Mutating an antibody Fv against a HicB family protein

The starting design was an antibody Fv that sat against a largely helical, acidic face of a bacterial HicB family protein, with its heavy-chain loops making most of the contacts. All structures and changes in binding described here were predicted by computation, not observed in experiments.

Target sequence: MLEYKGYVGTVEPDEGAFIGRVVGLRDVITFEGETYREVEQAFRDSIDDYLAFCAERGEQPDRTFKGRIPLRLTPEVHRRAAARAEAEGLSLNQWIAKRIEAAVARP

Starting design: VH: EVQLVESGGGLVQPGGSLRLSCAASGFTISSVWMHWVRQAPGKGLEWVAKIKSNVRKTYYADSVKGRFTISADTSKNTAYLQMNSLRAEDTAVYYCSRSRAFLPSSFFFYWGQGTLVTVSS VL: DIQMTQSPSSLSASVGDRVTITCRASQDIGNNLAWYQQKPGKAPKLLIYSADKLGSGVPSRFSGSRSGTDFTLTISSLQPEDFATYYCQQDYNEPGATFGQGTKVEIK

Structure prediction before any mutation:
Amino acid sequence: MLEYKGYVGTVEPDEGAFIGRVVGLRDVITFEGETYREVEQAFRDSIDDYLAFCAERGEQPDRTFKGRIPLRLTPEVHRRAAARAEAEGLSLNQWIAKRIEAAVARP
Amino acid sequence: EVQLVESGGGLVQPGGSLRLSCAASGFTISSVWMHWVRQAPGKGLEWVAKIKSNVRKTYYADSVKGRFTISADTSKNTAYLQMNSLRAEDTAVYYCSRSRAFLPSSFFFYWGQGTLVTVSS
Amino acid sequence: DIQMTQSPSSLSASVGDRVTITCRASQDIGNNLAWYQQKPGKAPKLLIYSADKLGSGVPSRFSGSRSGTDFTLTISSLQPEDFATYYCQQDYNEPGATFGQGTKVEIK
């Protein structure tokens, strides 16, 4: 799994080489190479060219991750998160986002 | 602005050699596929060769394999077509073109003006 | 070794006519087809890519469509500047491109 500029790519073997695509888009973005290093470079090249293409046409590039997720909490966890958000002067959403940011920054 | 300028065409005898150049501006040639496409007088289009320098890949049409070599000099942002063992049927206007790296098929979004190669005794 | 059969080889039409050009692939190529316009003495210009997507700056009277292995370029209302030769092109499963033989459109 490859990641670059907020895009995620998957890679599969194909007849002694590797082929790949960016996932979760309506637009098609593909890349290929004979080695993993080459396919990783091709992934970056394809993303950069796709963004340039969108800019040339005055169009917004398609994105996979919009930052919106459905979340279900137990009533007890919900109550405690809400209380902590209030104590910190944050909305519940802001407090949750802050905790997730801290968690994903950890090695 | 993307521009492609071909040069190096001319008159050459059968069995001779010629080197075509494609000077590119407005983008970096190493990160995309660069192509040569030719058109014999009064005929249709024929793809000749392609290169992507970042992945060191080259491909050739069967009609030119072993005789033509595509290359690139990224410091000059220029692609080349070295043509050896030329034949009368290689007579054509040679176009340099660029396709998109991200699309699964090569579609030719940009074309130069072409350079004429004539192979005649 | 995918063959592209383009038809007709030539046609004559009047300004304002609807013009249809077809290209048949010898096997399934998905949407991996482009259309080009070429005027005498000029380089080709991309009209349609990925079967039905307009190239940059291409007038909306041009459209592309696919039915299986049959691809169609349509000019909804022919204009005097549409006098040209049109080519289809694919590059599916092959390292190189294959062009149709061309369709010459003449305007009366």

Residues are numbered sequentially along each chain. In CDR-H3, heavy-chain Phe102 nestled among target Ile29, Ser46, Asp49, Tyr50 and Phe53, while heavy-chain Arg100 and Phe109 also rested on Phe53. Basic heavy-chain residues formed salt bridges with target Glu34, Asp45, Asp49 and Glu56. The light chain reached target Phe53 and Arg57. Each design was made from the running best, initially this Fv, and compared with it.

Heavy-chain Ser31→Ile/light-chain Leu54→Val ranked worse. In CDR-H1, isoleucine lay against target Asp45 as serine had, and in CDR-L2, valine kept the backbone hydrogen bond to target Arg57. Heavy-chain Pro104 lost contact with target Thr30, but the mutated sites themselves offered no clear explanation.

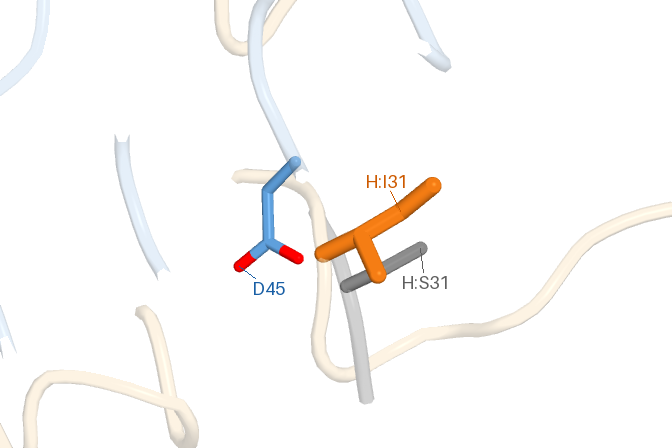
Heavy-chain Ser31→Ile beside target Asp45, with the old side chain gray, the new one orange and the target blue. Throughout, dashed lines are the polar contacts of just the one model drawn; a bond that most other predictions lack is treated as absent in the text.

Heavy-chain Leu103→Val/Phe109→Val ranked far worse, and the complex could not be modelled reliably. Within CDR-H3, Leu103 had only grazed target Val28 and Thr30, whereas Phe109 had leaned on target Phe53. Losing that aromatic contact was a plausible cause, though the two mutations were not separated.

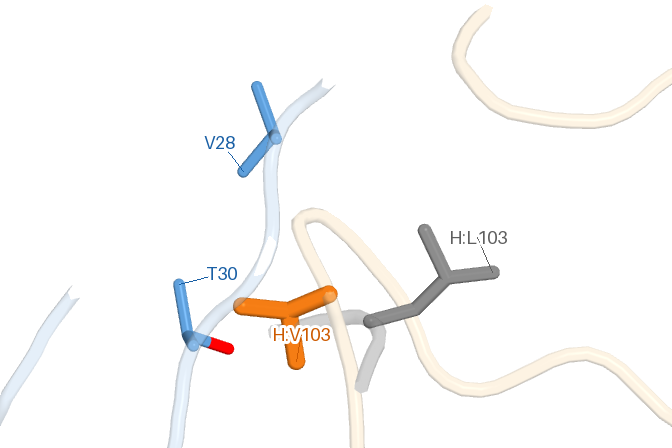
Heavy-chain Leu103→Val, laid onto the earlier design's pose, with target Val28 and Thr30.

On its own, heavy-chain Phe109→Asn ranked far worse. The small polar amide gave up target Phe53 and scarcely reached Glu56. Heavy-chain Arg98 switched its salt bridge from target Asp49 to Glu56, and heavy-chain Lys52 lost its bridge to target Asp45. The ring probably both covered a hydrophobic surface and helped position the loop.

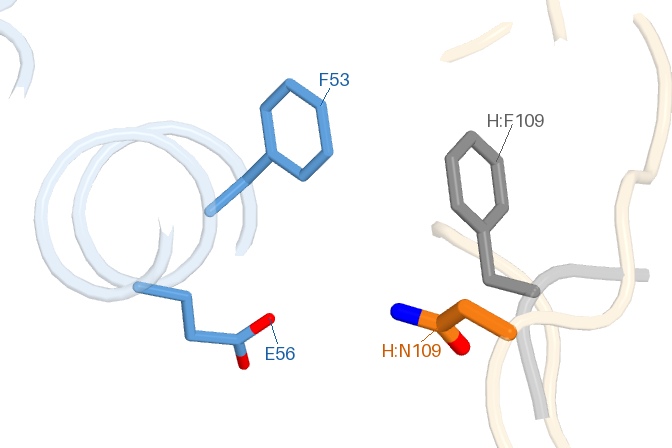
Heavy-chain Phe109→Asn with target Phe53 and Glu56.

With heavy-chain Ser30→Arg/Pro104→Arg, the design ranked better and became the running best. Ser30 in CDR-H1 had made no steady contact, but the longer, positively charged arginine lay along target Gln41 and paired with Asp45. Arg104 touched target Thr30 as proline had. Heavy-chain Ser31 gained a hydrogen bond to target Asp45 as heavy-chain Asn54 lost one, and heavy-chain Lys52 moved its salt bridge to target Glu32. Added positive charge likely suited this acidic face, although neither mutation was tested alone.

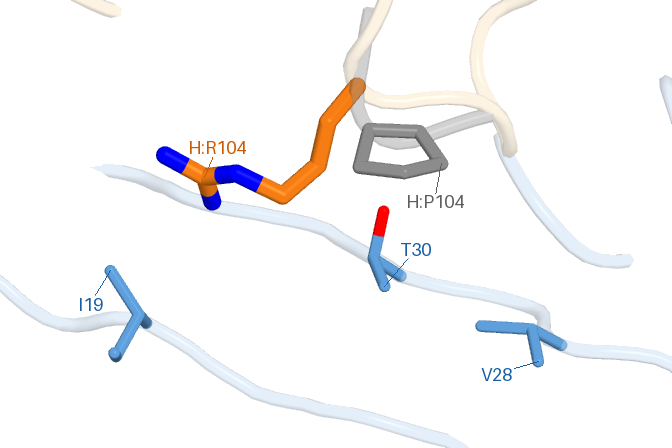
Heavy-chain Pro104→Arg with target Ile19, Val28 and Thr30.

Heavy-chain Arg30→Leu/Arg100→Ser ranked far worse, leaving the Fv's placement uncertain. Arg30 had paired with target Asp45, and Arg100 had bridged target Asp49 and Glu56 while lying against Phe53. Neither neutral replacement could form a salt bridge, which may explain the drop.

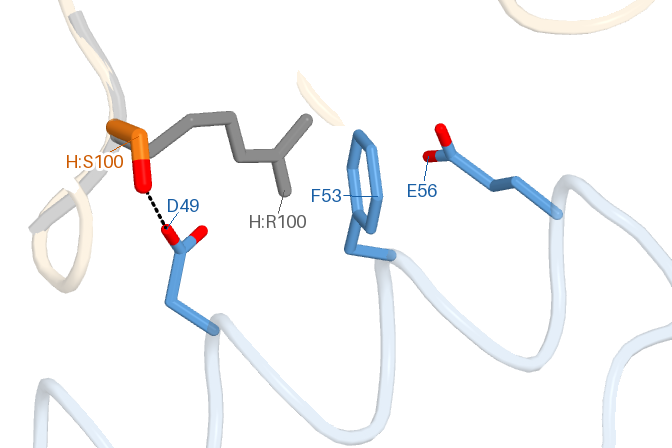
Heavy-chain Arg100→Ser with target Asp49, Phe53 and Glu56.

The mutation heavy-chain Leu103→Met ranked better and was carried forward. Leucine had merely brushed target Thr30, whereas methionine settled against target Phe53. Its flexible, unbranched side chain apparently reached a hydrophobic contact that leucine had missed.

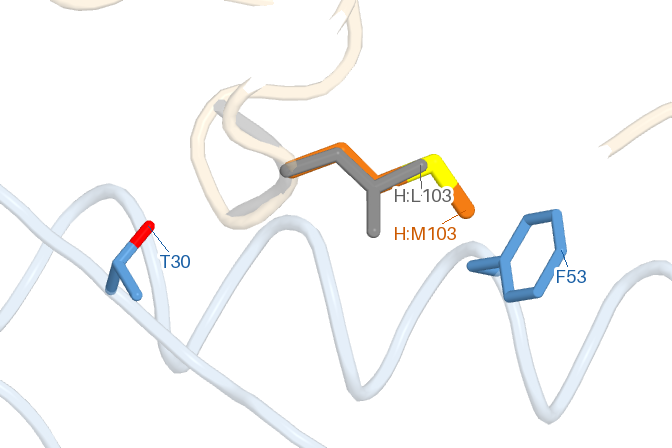
Heavy-chain Leu103→Met with target Thr30 and Phe53.

Combining heavy-chain Ser31→Asn/Asn54→Leu/Ala101→Leu with light-chain Tyr49→Lys gave a design that ranked far worse and had no dependable pose. Heavy-chain Ser31 had hydrogen-bonded to target Asp45, and Asn54 in CDR-H2 to the backbone of target Glu32. The light-chain framework tyrosine had rested on target Phe53 and Arg57. Heavy-chain Ala101 had sat close enough for its backbone to bond to target Ser46 and Asp49, so leucine may have crowded the helix, but no single cause could be identified.

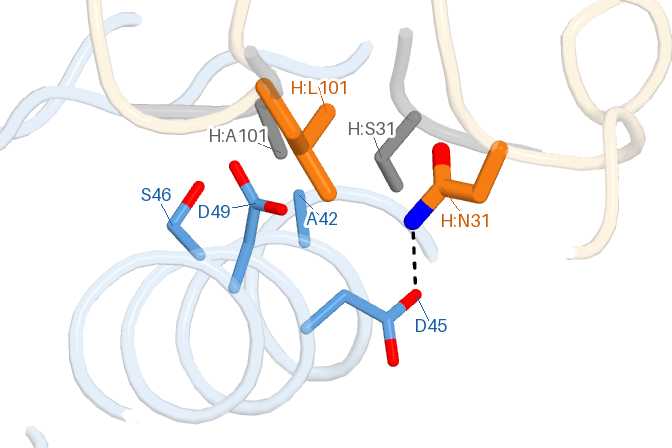
Heavy-chain Ser31→Asn/Ala101→Leu with target Ala42, Asp45, Ser46 and Asp49.

Heavy-chain Thr28→Pro/Phe108→Met with light-chain Asn31→Asp/Asn93→Asp ranked better, and all four mutations entered the running best. Proline in CDR-H1 only skimmed target Asp45, like threonine before it. The other sites, in CDR-H3, CDR-L1 and CDR-L3, made no steady contact before or after. Elsewhere, heavy-chain Arg100 gained packing against target Asp49, and light-chain Ser56 gained a hydrogen bond to target Glu56. The benefit may have come indirectly through loop shape, since contacts at the mutated sites did not explain it.

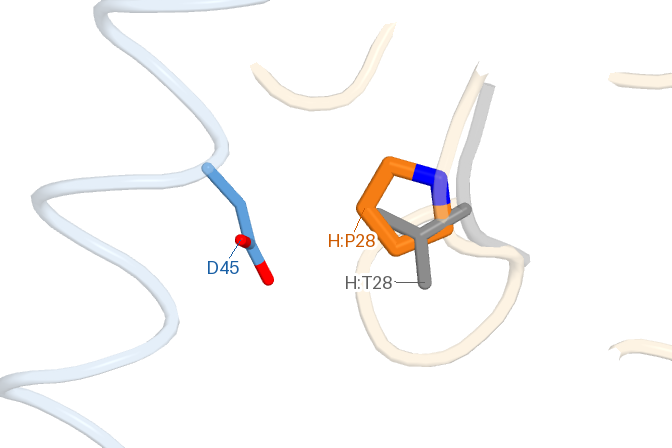
Heavy-chain Thr28→Pro with target Asp45.

Heavy-chain Arg100→Gly/Ala101→Arg ranked far worse, and no trustworthy pose emerged. In effect, the arginine moved one place along CDR-H3. Glycine could not keep the salt bridges to target Asp49 and Glu56, and arginine was probably too bulky for the alanine's place against the helix. Preserving the loop's net charge was not enough.

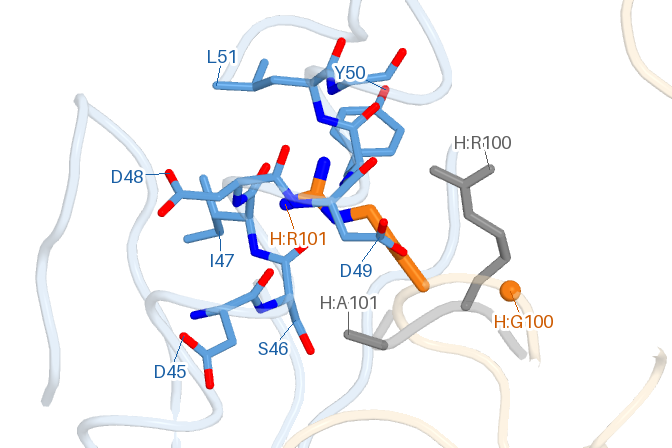
Heavy-chain Arg100→Gly/Ala101→Arg, laid onto the earlier design's pose, with target residues Asp45 through Ala52.

After heavy-chain Arg56→Lys, the design ranked about the same, so arginine stayed. In the running best, this CDR-H2 residue lay against target Glu34 and formed salt bridges with Glu34 and Glu38. Lysine did likewise, suggesting that either long, positive side chain served here.

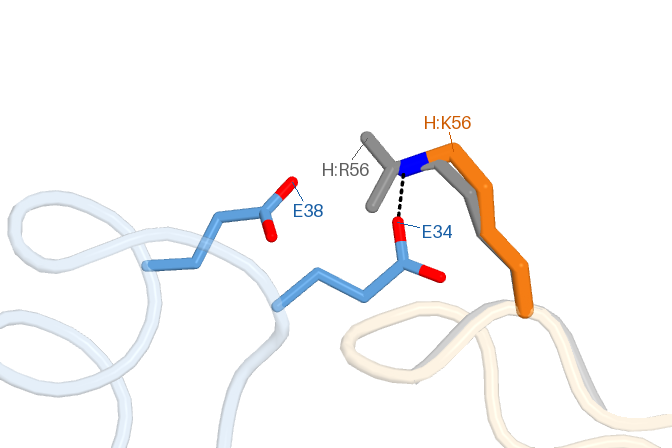
Heavy-chain Arg56→Lys with target Glu34 and Glu38.

Light-chain Ser56→Ile left the ranking essentially unchanged and was not kept. This CDR-L2 position exchanged hydrogen bonds to target Glu56 and Arg57 for packing against target Phe53 and Glu56. The new nonpolar contact seemingly offset the lost polar ones.

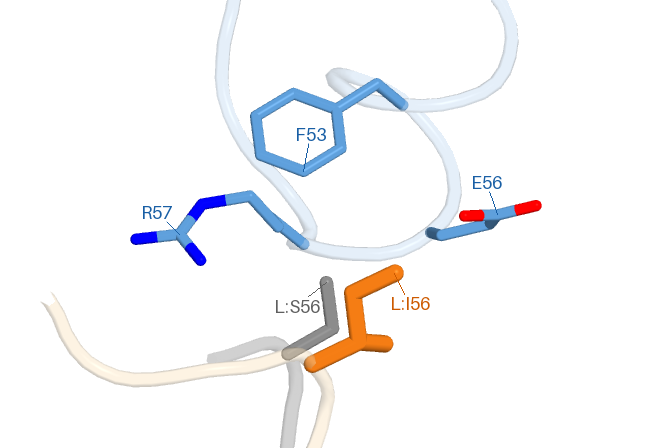
Light-chain Ser56→Ile with target Phe53, Glu56 and Arg57.

The design carrying heavy-chain Ser31→His/Ala101→Thr/Phe109→Asn/Tyr110→Lys ranked far worse and could not be placed with confidence. Phe109→Asn had already been costly alone. The other mutations replaced the serine bonded to target Asp45 and the tyrosine bonded to target Glu56, and put a branched side chain where alanine had met target Asp49. Any of these could have added to the loss.

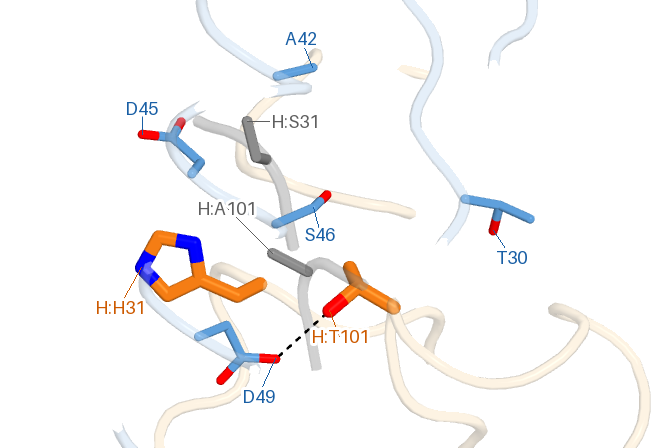
Heavy-chain Ser31→His/Ala101→Thr with target Thr30, Ala42, Asp45, Ser46 and Asp49.

Heavy-chain Phe102→Ile ranked far worse. Isoleucine still touched target Ile29, Tyr50 and Phe53, but the packing against target Ser46 and Asp49 disappeared, as did the backbone hydrogen bonds to target Thr30. Hydrophobic character alone did not suffice. The broad, flat ring likely filled the space between the target's helix and strand while holding the loop's backbone in bonding position.

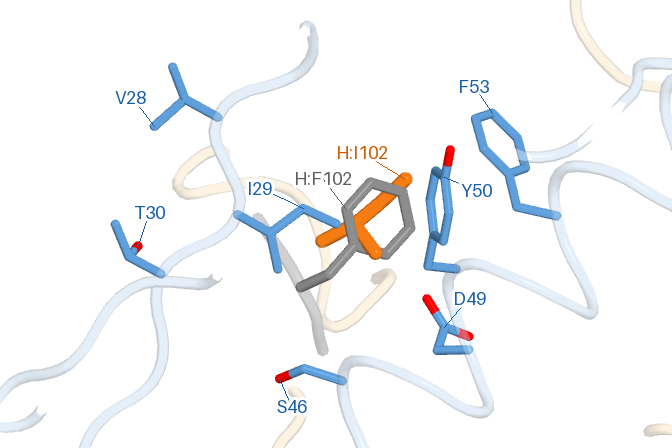
Heavy-chain Phe102→Ile with target Ile29, Thr30, Ser46, Asp49, Tyr50 and Phe53.

With heavy-chain Pro28→Thr/Arg30→Ser/Met103→Phe and light-chain Asp31→Asn, the design ranked far worse. Returning to serine removed the salt bridge to target Asp45 and the contact with Gln41. Phenylalanine, stiffer than methionine, missed target Phe53 and only grazed Thr30. The other two reversions changed little locally, making these losses the likelier causes, though neither was isolated.

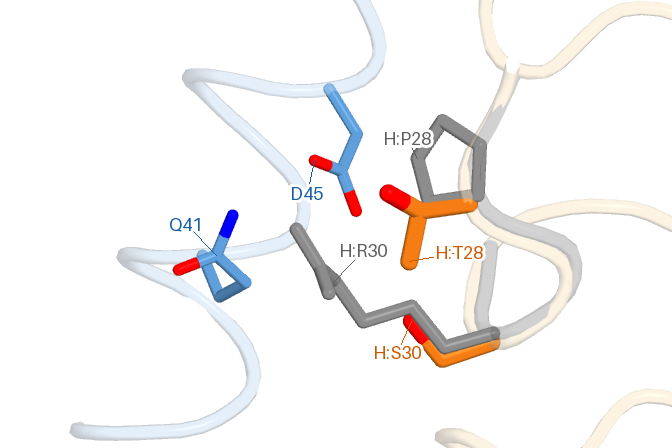
Heavy-chain Pro28→Thr/Arg30→Ser with target Gln41 and Asp45.

Heavy-chain Val55→Arg/Arg100→Asn ranked worse. In CDR-H2, arginine kept valine's contacts with target Glu32 and Gly33 and added salt bridges to Glu32 and Glu34, although heavy-chain Arg56 lost its own bridge to Glu34. In CDR-H3, asparagine formed no salt bridges and hardly reached target Asp49 or Phe53. The new charge pairs may have softened that loss without making up for it.

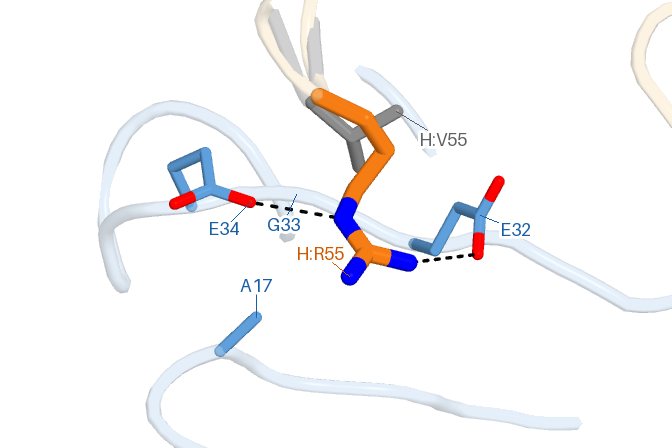
Heavy-chain Val55→Arg with target Ala17, Glu32, Gly33 and Glu34.

Together, heavy-chain Ser31→Gly/Phe102→Asn/Tyr110→Asn and light-chain Leu54→Pro ranked far worse. Heavy-chain Asn102 found a hydrogen bond to target Asp27, but lost those to Thr30 and placed a polar amide among target Ile29, Tyr50 and Phe53, probably a poor match. Heavy-chain positions 31 and 110 lost their hydrogen bonds to target Asp45 and Glu56, respectively. The light-chain proline preserved the backbone bond to target Arg57.

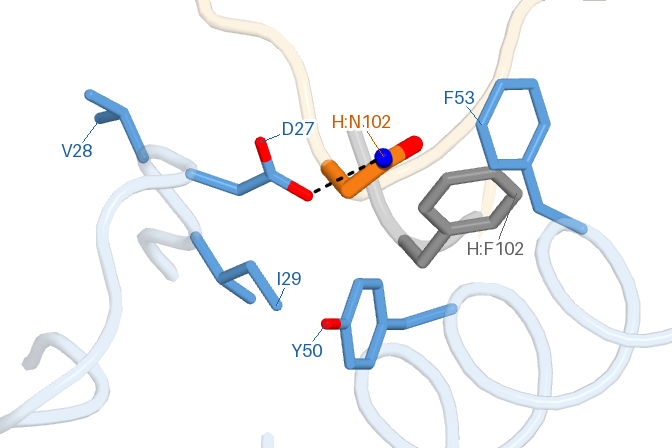
Heavy-chain Phe102→Asn, with the old binder laid onto the new pose, beside target Asp27, Val28, Ile29, Tyr50 and Phe53.

Heavy-chain Ser99→Ala ranked about level with the running best and was not adopted. Neither side chain made steady contact with the target, so this CDR-H3 hydroxyl appeared dispensable.

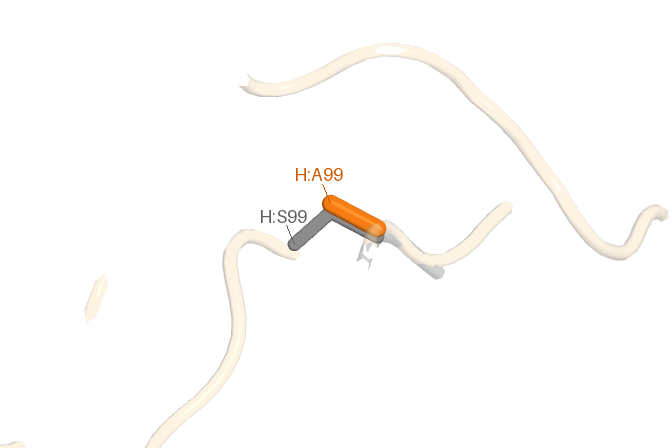
Heavy-chain Ser99→Ala, with no target residue near enough to be drawn.

The best design overall carried heavy-chain Thr28→Pro/Ser30→Arg/Leu103→Met/Pro104→Arg/Phe108→Met and light-chain Asn31→Asp/Asn93→Asp. It ranked far better than the start, and its interface was predicted with confidence.

Final design: VH: EVQLVESGGGLVQPGGSLRLSCAASGFPIRSVWMHWVRQAPGKGLEWVAKIKSNVRKTYYADSVKGRFTISADTSKNTAYLQMNSLRAEDTAVYYCSRSRAFMRSSFMFYWGQGTLVTVSS VL: DIQMTQSPSSLSASVGDRVTITCRASQDIGDNLAWYQQKPGKAPKLLIYSADKLGSGVPSRFSGSRSGTDFTLTISSLQPEDFATYYCQQDYDEPGATFGQGTKVEIK

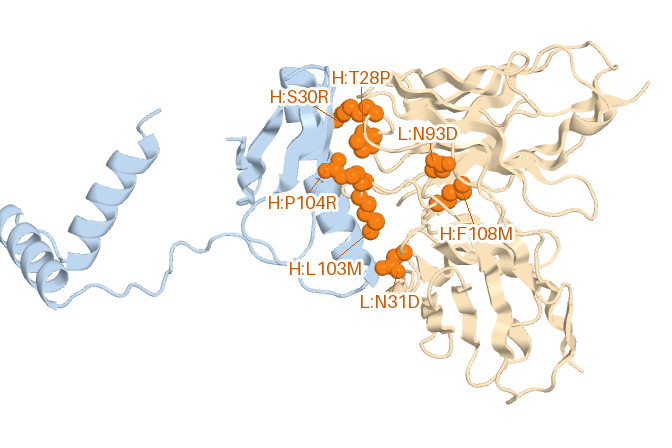
The whole final complex, with the target pale blue, the binder pale orange and side chains that differ from the start as orange spheres.

Against this target, the predictions favored a closely fitted hydrophobic centre in CDR-H3. That meant phenylalanine at heavy-chain 102, between the target's strand and helix, with phenylalanine at heavy-chain 109 and flexible methionine at 103 against target Phe53. Small alanine appeared to suit heavy-chain 101, although larger residues were tried only alongside other mutations.

Around that centre, the predictions favored positive side chains within reach of particular acids: heavy-chain Arg100 at target Asp49 and Glu56, heavy-chain Arg30 at target Asp45, and arginine or lysine at heavy-chain 56 beside target Glu34 and Glu38. Heavy-chain Lys52 and Arg98 supplied further salt bridges, and heavy-chain Ser31 and Tyr110 added hydrogen bonds. Heavy-chain 99 and light-chain 56 tolerated the changes tried. For predicted affinity, the moves to avoid were replacing either central phenylalanine with a smaller or polar residue and, judging from combined mutations, enlarging heavy-chain Ala101 or trading heavy-chain Arg100 for positive charge elsewhere.